Side-chain replacements in a minibinder against a CRISPR-associated protein

The target is a CRISPR-associated protein from Bacteroides salyersiae.

Target sequence: MFINLSNHPSARWEKEQILAAMDFGEIVDIQFPSIPPEFDTQEVYNIADTYYHKCINLLPVSSSLHAIHIAGEPVFCFHIITKLLCAGYNVITSTTERMVKETADGQKISVFNFIKFRKYEL

Starting binder, 88 residues: GKHSAKEKRMLRKVEKAIDESEEKFKDKPLGAKLARKLKRLIRKGKSARAVYKAALRVAREHPGDENFDVAYGFAKALARAMREVEQE

A model of the two together, with the target as the first chain:
Amino acid sequence: MFINLSNHPSARWEKEQILAAMDFGEIVDIQFPSIPPEFDTQEVYNIADTYYHKCINLLPVSSSLHAIHIAGEPVFCFHIITKLLCAGYNVITSTTERMVKETADGQKISVFNFIKFRKYEL
Amino acid sequence: GKHSAKEKRMLRKVEKAIDESEEKFKDKPLGAKLARKLKRLIRKGKSARAVYKAALRVAREHPGDENFDVAYGFAKALARAMREVEQE
């Protein structure tokens, strides 16, 4: 199983990224919660704890054959990633290469290409 | 066989998912071809995970066309079948 906890639903990923995620099995998207900018650390941790439980309920056995892909608000991510790693889960993020291309009319645009998943480690 | 009771149950679910996917994609030439390929692996004694990896490899061979949708459809059905057994 591949859990995607982010604001980037897997249906919108490049096929190369989808195929890399499918190496772990079925992809399950969890929409990243809205984190109000006025919340303090403890309020953010409370939201993250709810999502920690969502993850372990979907994936009650930790194993390197599964992955939890997390990207979003940094304080939320620090808390949930630390807890999941302590519980023995494989937690990952995506890496990309920024390429600047010039269009036919001379504009410069950034294109981001998926490269690989990278593991979090304590 | 060399398969555990859980693996035998998983292979039965996987074979059912292959049959359902073949029917779903009956209008596509890859559907019947892929179904035969995956069932052959089961008959050769391959694990459910090996059968799944083979479907995923076929999807990698077709990243830019409708054959990707067929192979990816098989792979999704197999992954779901395997997850259902693992969560029992």
């Amino acid at each position: 199983m591949f859990i995607n906890l982010s604001n980037h639903p897997s249906a919108r990923w490049e096929k190369e990224q989808i195929l890399a995620a499918m190496d772990f099995g079925e992809i399950v998207d969890i929409q990243f919660p809205s984190i109000p900018p006025e919340f303090d650390t403890q309020e953010v941790y409370n939201i993250a704890d709810t999502y920690y439980h969502k993850c372990i309920n979907l994936l009650p056995v930790s194993s390197s054959l599964h992955a939890i892909h997390i990207a979003g608000e940094p304080v939320f991510c620090f808390h949930i990633i630390t807890k999941l790693l302590c519980a023995g889960y494989n937690v990952i993020t995506s890496t990309t290469e920024r390429m600047v291309k010039e269009t036919a009319d001379g504009q410069k645009i950034s294109v981001f290409n998926f490269i690989k998943f990278r593991k979090y480690e304590l | 066989g060399k398969h555990s009771a859980k693996e035998k149950r998983m292979l039965r679910k996987v074979e059912k998912a292959i049959d359902e996917s073949e029917e779903k994609f009956k209008d596509k030439p890859l559907g019947a071809k892929l179904a035969r390929k995956l069932k052959r692996l089961i008959r050769k004694g391959k694990s459910a995970r090996a059968v799944y990896k083979a479907a995923l490899r076929v999807a990698r061979e077709h990243p830019g066309d409708e054959n990707f949708d067929v192979a990816y459809g098989f792979a999704k059905a197999l992954a779901r079948a395997m997850r259902e057994v693992e969560q029992e």

Nothing here has been assayed; every structure and every effect on binding is a model's prediction.

In the first step, P63K is predicted to render the binder more potent at binding the target. The binder's Pro63, in a loop, makes a backbone hydrogen bond to the target's Lys15. Lysine keeps that bond, adds a salt bridge to the target's Glu16 and lies against its Leu19. A long side chain with a charged tip can serve both an acidic and a nonpolar neighbor, which probably explains the gain. This variant becomes the incumbent, the design on which the next replacement is made and against which it is judged.

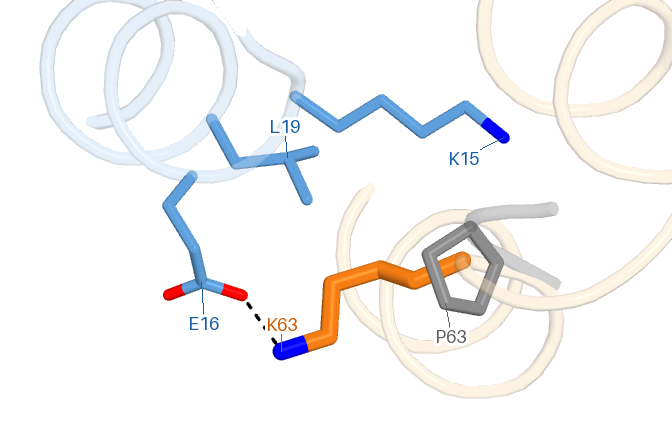
P63K beside the target's Lys15, Glu16 and Leu19, with the old side chain in gray, the new one in orange and target residues in blue. Here and below, any dashes link polar atoms that lie close in one sampled model; a bond that most other predictions lack is treated as absent in the text.

The Y52T+F68Y variant is predicted to bind the target far worse. In the incumbent, Tyr52 on helix 3 hydrogen-bonds to the backbone of the target's Met22 and covers Met22 and Gly25, while Phe68 on helix 4 rests on the target's Lys15 and Leu19. The variant cannot be placed reliably on the target. Threonine is probably too short to do the tyrosine's work, but the hydroxyl added at position 68 may also be responsible. The pair is discarded.

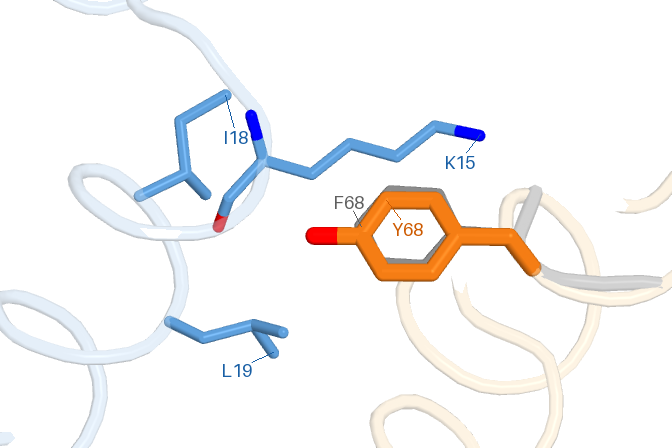
F68Y near the target's Lys15, Ile18 and Leu19, with the variant laid onto the earlier design's pose.

The predicted effect of A79E on binding, judged against the incumbent, is a large reduction. The binder's Ala79, on helix 4, sits against the target's Glu26, and with glutamate there the model finds no convincing complex. A larger, negatively charged side chain plausibly both crowds and repels Glu26. Alanine stays.

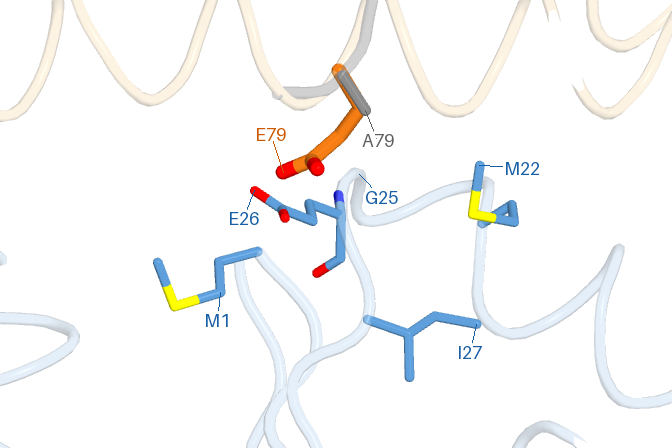
A79E near the target's Met22, Gly25 and Glu26, with the variant laid onto the earlier design's pose.

The likely effect of Q87L is that binding gets neither stronger nor weaker. Gln87, at the end of the binder's helix 4, only grazes the target's Leu58 in the incumbent. Leucine settles against the target's Pro60 instead, but this nonpolar contact at the rim of the interface seems to be worth little. The incumbent is unchanged.

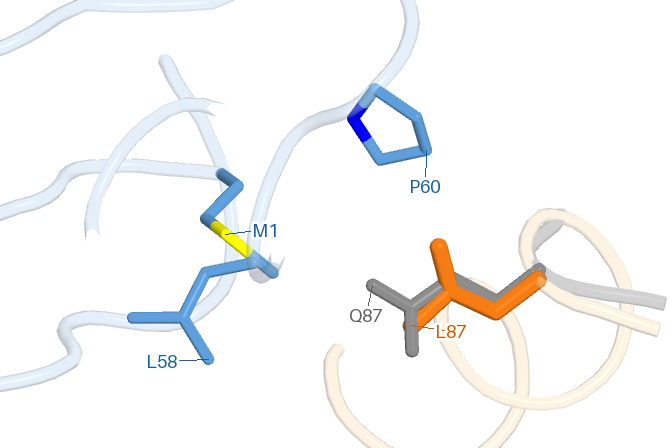
Q87L with the target's Met1, Leu58 and Pro60.

Computationally, the binder carrying A75D binds comparably to the incumbent. Ala75 on helix 4 just brushes the target's Met22, and aspartate makes similarly faint contact with Met22 and Leu19. The new charge presumably remains far enough from this nonpolar surface to be tolerated. It is not adopted.

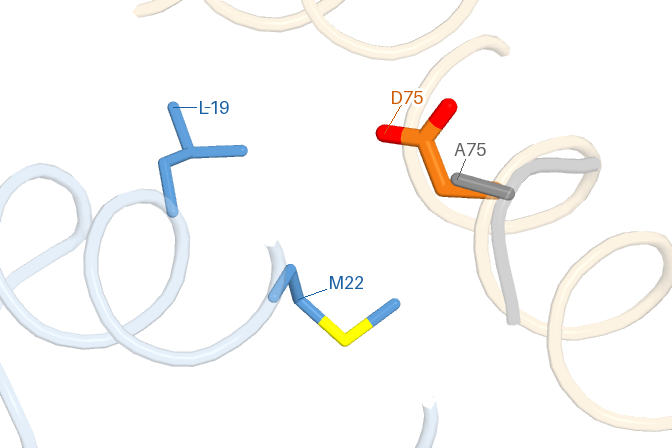
A75D with the target's Leu19 and Met22.

F68N+Y72M likely disfavors complex formation, and strongly. The binder's Phe68 covers the target's Lys15 and Leu19, and Tyr72, a turn further along helix 4, covers the target's Ile18 and Met22. With both rings gone, no dependable binding mode emerges. Small, polar asparagine looks a poor substitute on a largely hydrophobic patch, although its effect cannot be separated from that of the methionine. Neither is kept.

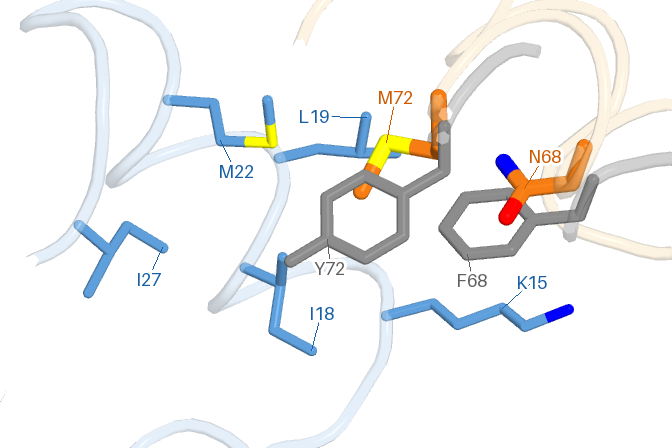
F68N+Y72M with the target's Lys15, Ile18, Leu19 and Met22.

R49F is predicted to render the binder less potent at binding the target. Arg49 on helix 3 hydrogen-bonds to the backbone of the target's Asp23 in the starting design, but in the incumbent it only skims Asp23 and Leu65. With phenylalanine, the binder's placement becomes uncertain. Such light contacts do not explain the loss, though a positive charge near Asp23 may help from a distance. Arginine remains.

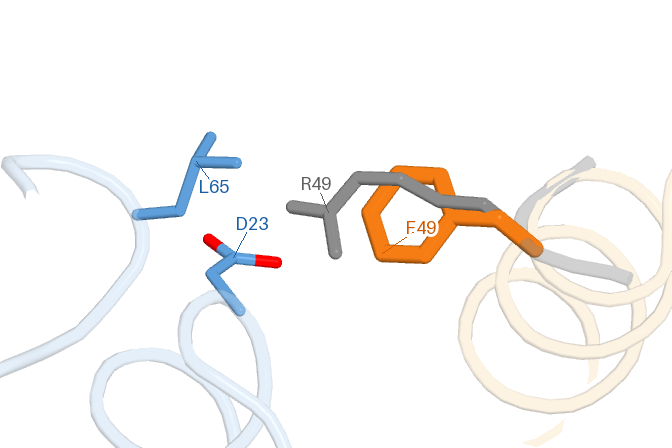
R49F with the target's Asp23 and Leu65.

The Y72L+Q87L variant is predicted to bind the target far better. The binder's Leu72 contacts the target's Ile18 and Met22 just as the tyrosine does, and the binder's Lys76 now lies against Met22 too. Leu87 has no lasting contact with the target. Since Q87L alone is neutral on the same incumbent, the gain most likely comes from Y72L. A compact aliphatic side chain may fit this patch better than a ring with a hydroxyl, letting helix 4 settle more closely. The variant, with both leucines, becomes the incumbent.

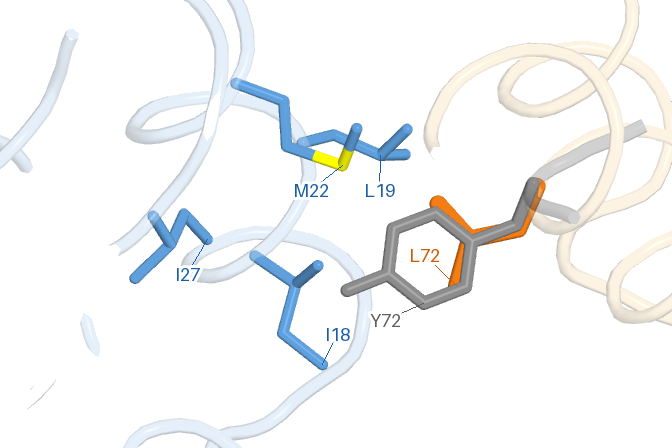
Y72L with the target's Ile18, Leu19, Met22 and Ile27.

The computed effect of A79Y+R80E on binding is a large reduction relative to the incumbent. The binder's Ala79 touches the target's Glu26, and its Arg80 forms a salt bridge with the same residue. The variant has no trustworthy position on the target. Tyrosine may be too bulky for the alanine's place, and glutamate turns an attraction into a likely repulsion; either could suffice. Both are dropped.

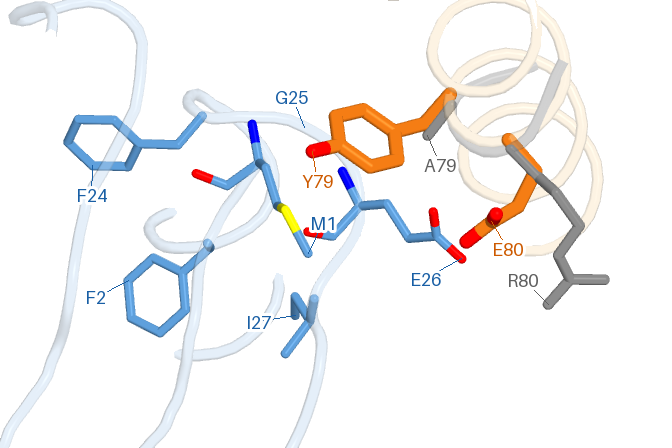
A79Y+R80E near the target's Met1, Gly25 and Glu26, with the variant laid onto the earlier design's pose.

The likely effect of G64D+F68W is that binding gets stronger. Neither glycine nor aspartate at the binder's loop position 64 makes persistent contact with the target, whereas Trp68 takes over the phenylalanine's place on the target's Lys15 and Leu19. The surroundings shift a little. The binder's Lys63 now leans on Lys15 rather than Leu19, its Ala79 reaches the target's Gly25, and its Leu72 leaves the target's Ile18. The broader indole ring may cover the patch more fully, but an indirect contribution from Asp64 cannot be excluded. Both replacements pass into the new incumbent.

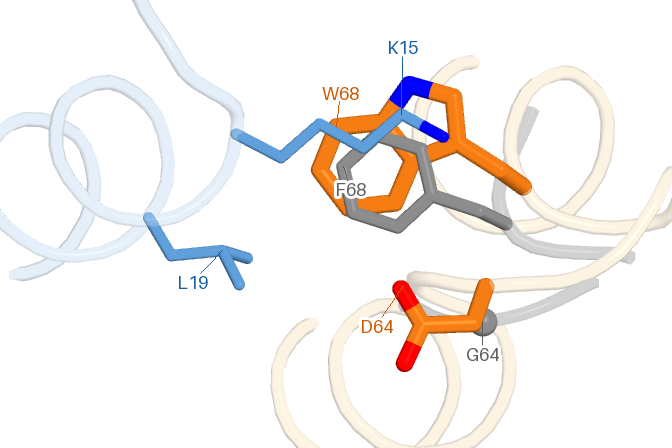
G64D+F68W with the target's Lys15 and Leu19.

Computationally, the binder carrying W68E+R80E compares very unfavorably with the incumbent. Its Glu68 gains a salt bridge to the target's Lys15, as does its Asp65, but the tryptophan's cover of Leu19 is lost. Glu80 hardly reaches the target's Glu26, with which arginine pairs. The binder's Lys63 also lets go of Lys15, and its Arg60 switches from the target's Glu16 to Asp23 and the backbone of Leu19. New ion pairs apparently cannot make up for changes at both ends of the interface, and the incumbent stands.

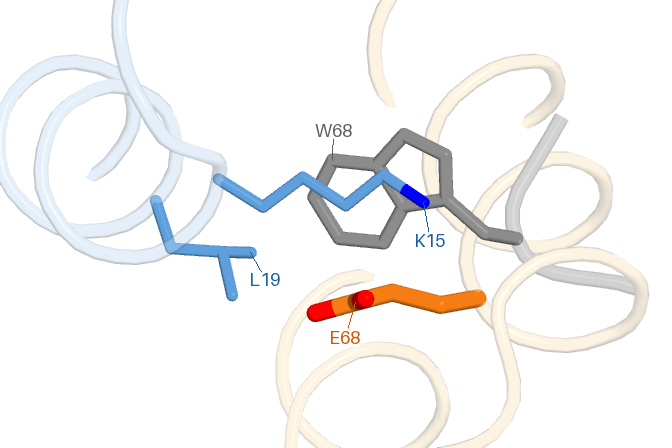
W68E with the target's Lys15 and Leu19.

R80Y+R83Y likely disfavors complex formation by a wide margin. Both arginines, on the binder's helix 4, lie along the target's Glu26 and form salt bridges to it. Tyr80 makes only glancing contact with Glu26. Tyr83 keeps the arginine's contact with the target's Met1 and adds a hydrogen bond to the backbone of its Leu58, but no longer engages Glu26. The loss suggests that this glutamate needs positive partners, without showing which arginine matters more. Both arginines are retained.

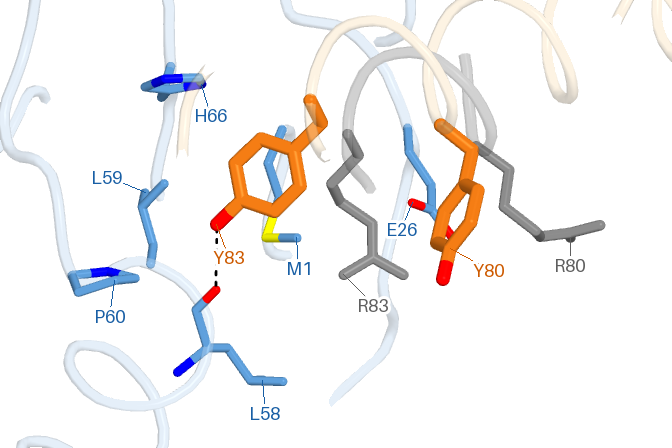
R80Y+R83Y with the target's Met1, Glu26 and Leu58.

K24E is predicted to render the binder neither more nor less potent at binding the target. Position 24 is on the binder's helix 1, where neither side chain engages the target, so even a charge reversal has little to act on. Lysine stays.

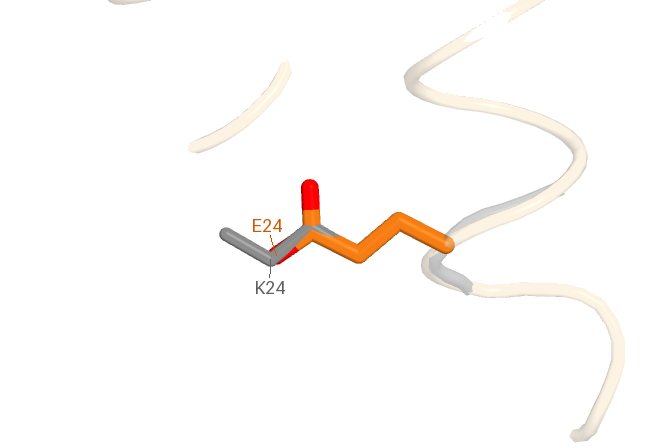
K24E, with no target residue close enough to be drawn.

The R60Y+K76E variant is predicted to bind the target worse. Arg60, on the binder's helix 3, pairs with the target's Glu16 and rests on its Leu19; tyrosine preserves only the Leu19 contact. On helix 4, Glu76 lies against the target's Met22 as the lysine does. The missing salt bridge is the most visible cause, but both replacements also make the binder more negative opposite an acidic surface, so neither can be singled out. The pair is set aside.

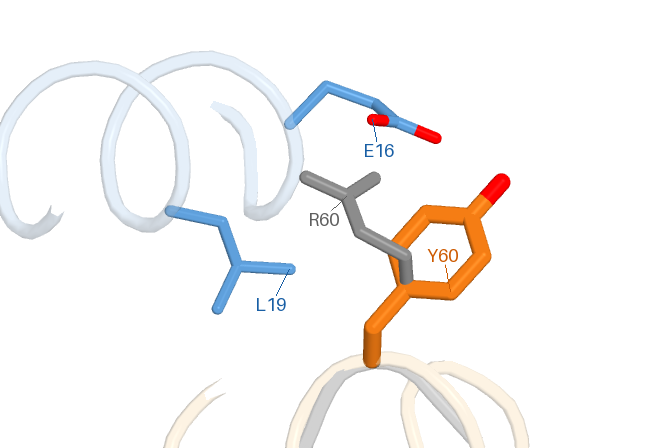
R60Y with the target's Glu16 and Leu19.

Judged against the incumbent, the modelled effect of L56F+A79K on binding is a large reduction. The binder's Leu56, on helix 3, sits on the target's Met22, and its Ala79 fits against the target's Gly25 and Glu26. The model cannot settle on a complex for the variant. Although lysine would complement Glu26 in charge, every variant with a larger residue at 79 has fared badly, which suggests a shortage of room. Phenylalanine might equally crowd Met22. Neither is carried forward.

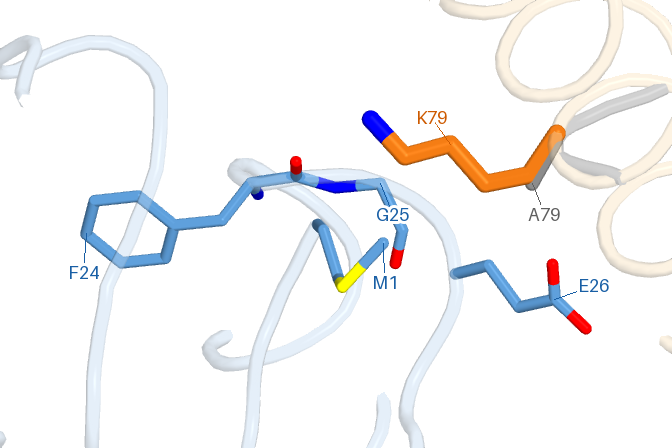
A79K near the target's Phe24, Gly25 and Glu26, with the variant laid onto the earlier design's pose.

The likely effect of A59M+W68D is that binding gets weaker. The binder's Ala59, on helix 3, scarcely reaches the target's Leu19, whereas methionine contacts both Leu19 and Lys15 and makes a backbone hydrogen bond to Lys15. Asp68 forms a salt bridge with Lys15 but gives up the tryptophan's hold on Leu19. The binder's His62 replaces its Lys63 in backbone hydrogen bonding to Lys15, and its Arg60 again trades the target's Glu16 for Asp23. The resemblance to the Glu68 variant suggests that an acid is a poor exchange for the ring, though the methionine's own effect is unknown. The incumbent is kept.

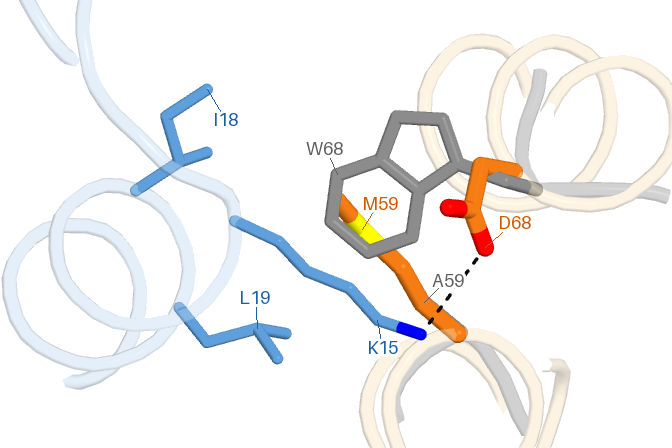
A59M+W68D with the target's Lys15, Ile18 and Leu19.

Computationally, the binder carrying L56Q binds less favorably than the incumbent. Leucine makes nonpolar contact with the target's Met22, while glutamine instead hydrogen-bonds to the backbone of Met22 and to the target's Asp23. Such bonds must compete with water, and here they seem to be worth less than the hydrophobic contact they displace. Leucine remains.

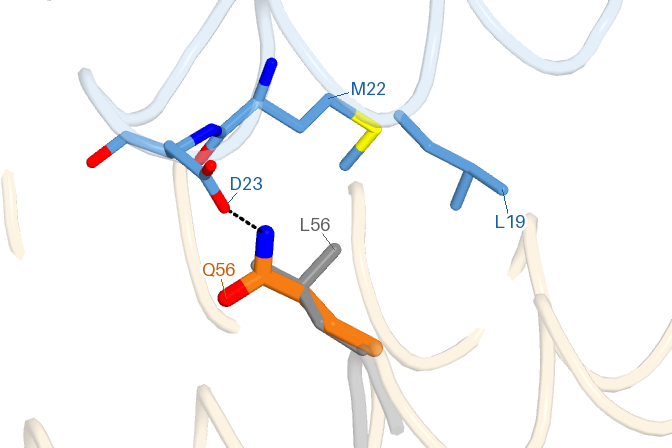
L56Q with the target's Leu19, Met22 and Asp23.

E86P likely leaves complex formation unaffected. The binder's Glu86 has only a marginal contact with the target's His66. Proline loses it, and the binder's Ala79 slips off the target's Gly25. Proline usually disrupts a helix, but this close to the end of helix 4 there is presumably little to disrupt. It is not adopted.

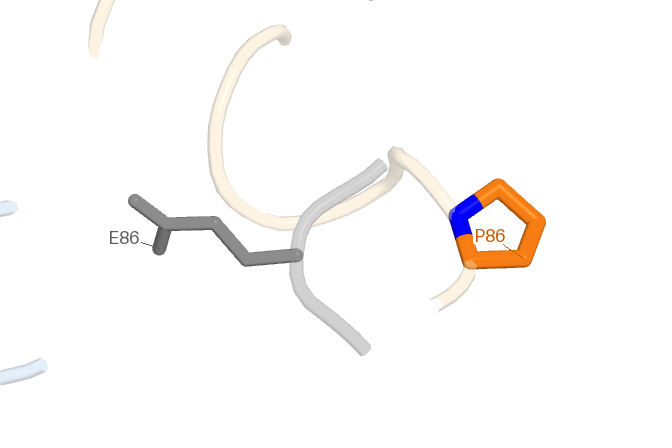
E86P, with the old binder laid onto the new pose and no target residue close enough to be drawn.

K63Q is predicted to leave the binder about as potent at binding the target. Glutamine keeps the backbone hydrogen bond and the side-chain contact with the target's Lys15, exchanges the salt bridge to its Glu16 for a hydrogen bond, and touches its Leu19. The earlier advantage of lysine over proline may therefore owe more to length and a polar tip than to charge itself. The incumbent keeps Lys63.

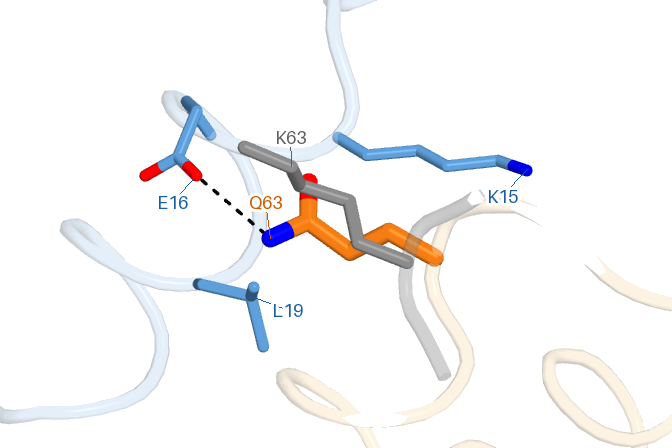
K63Q with the target's Lys15, Glu16 and Leu19.

The best design overall carries P63K+G64D+F68W+Y72L+Q87L. It is predicted to bind far better than the starting design, and its interface is modelled with confidence.

Final sequence: GKHSAKEKRMLRKVEKAIDESEEKFKDKPLGAKLARKLKRLIRKGKSARAVYKAALRVAREHKDDENWDVALGFAKALARAMREVELE

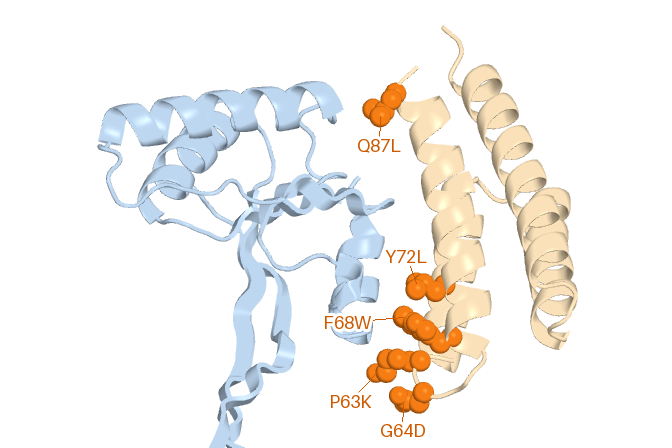
The whole final complex, with the target in pale blue, the binder in pale orange and the side chains that differ from the start as orange spheres.

Against this target, the predictions favor a hydrophobic center flanked by polar and positive side chains. The target's Met22 is surrounded by the binder's Tyr52, Leu56, Leu72 and the stem of Lys76. Leucine is preferred to glutamine at 56 and, apparently, to tyrosine at 72. The target's Lys15 and Leu19 are best covered by a large aromatic residue at binder position 68, tryptophan in the best design. On one flank, the target's Glu16 is met by the binder's Arg60 and a long polar residue at 63, either lysine or glutamine. On the other, the target's Glu26 is met by the binder's Arg80 and Arg83, with a small alanine at 79. Arginine is also favored over phenylalanine at binder position 49.

The same predictions argue against enlarging binder position 79, placing acids opposite the target's Glu26, removing the arginines that pair with the target's glutamates, and trading nonpolar contact at binder positions 56 or 68 for hydrogen bonds or salt bridges. Several of these preferences rest on paired replacements and are correspondingly less certain. The replacements tried at binder positions 24, 75, 86 and 87 make little computed difference on their own.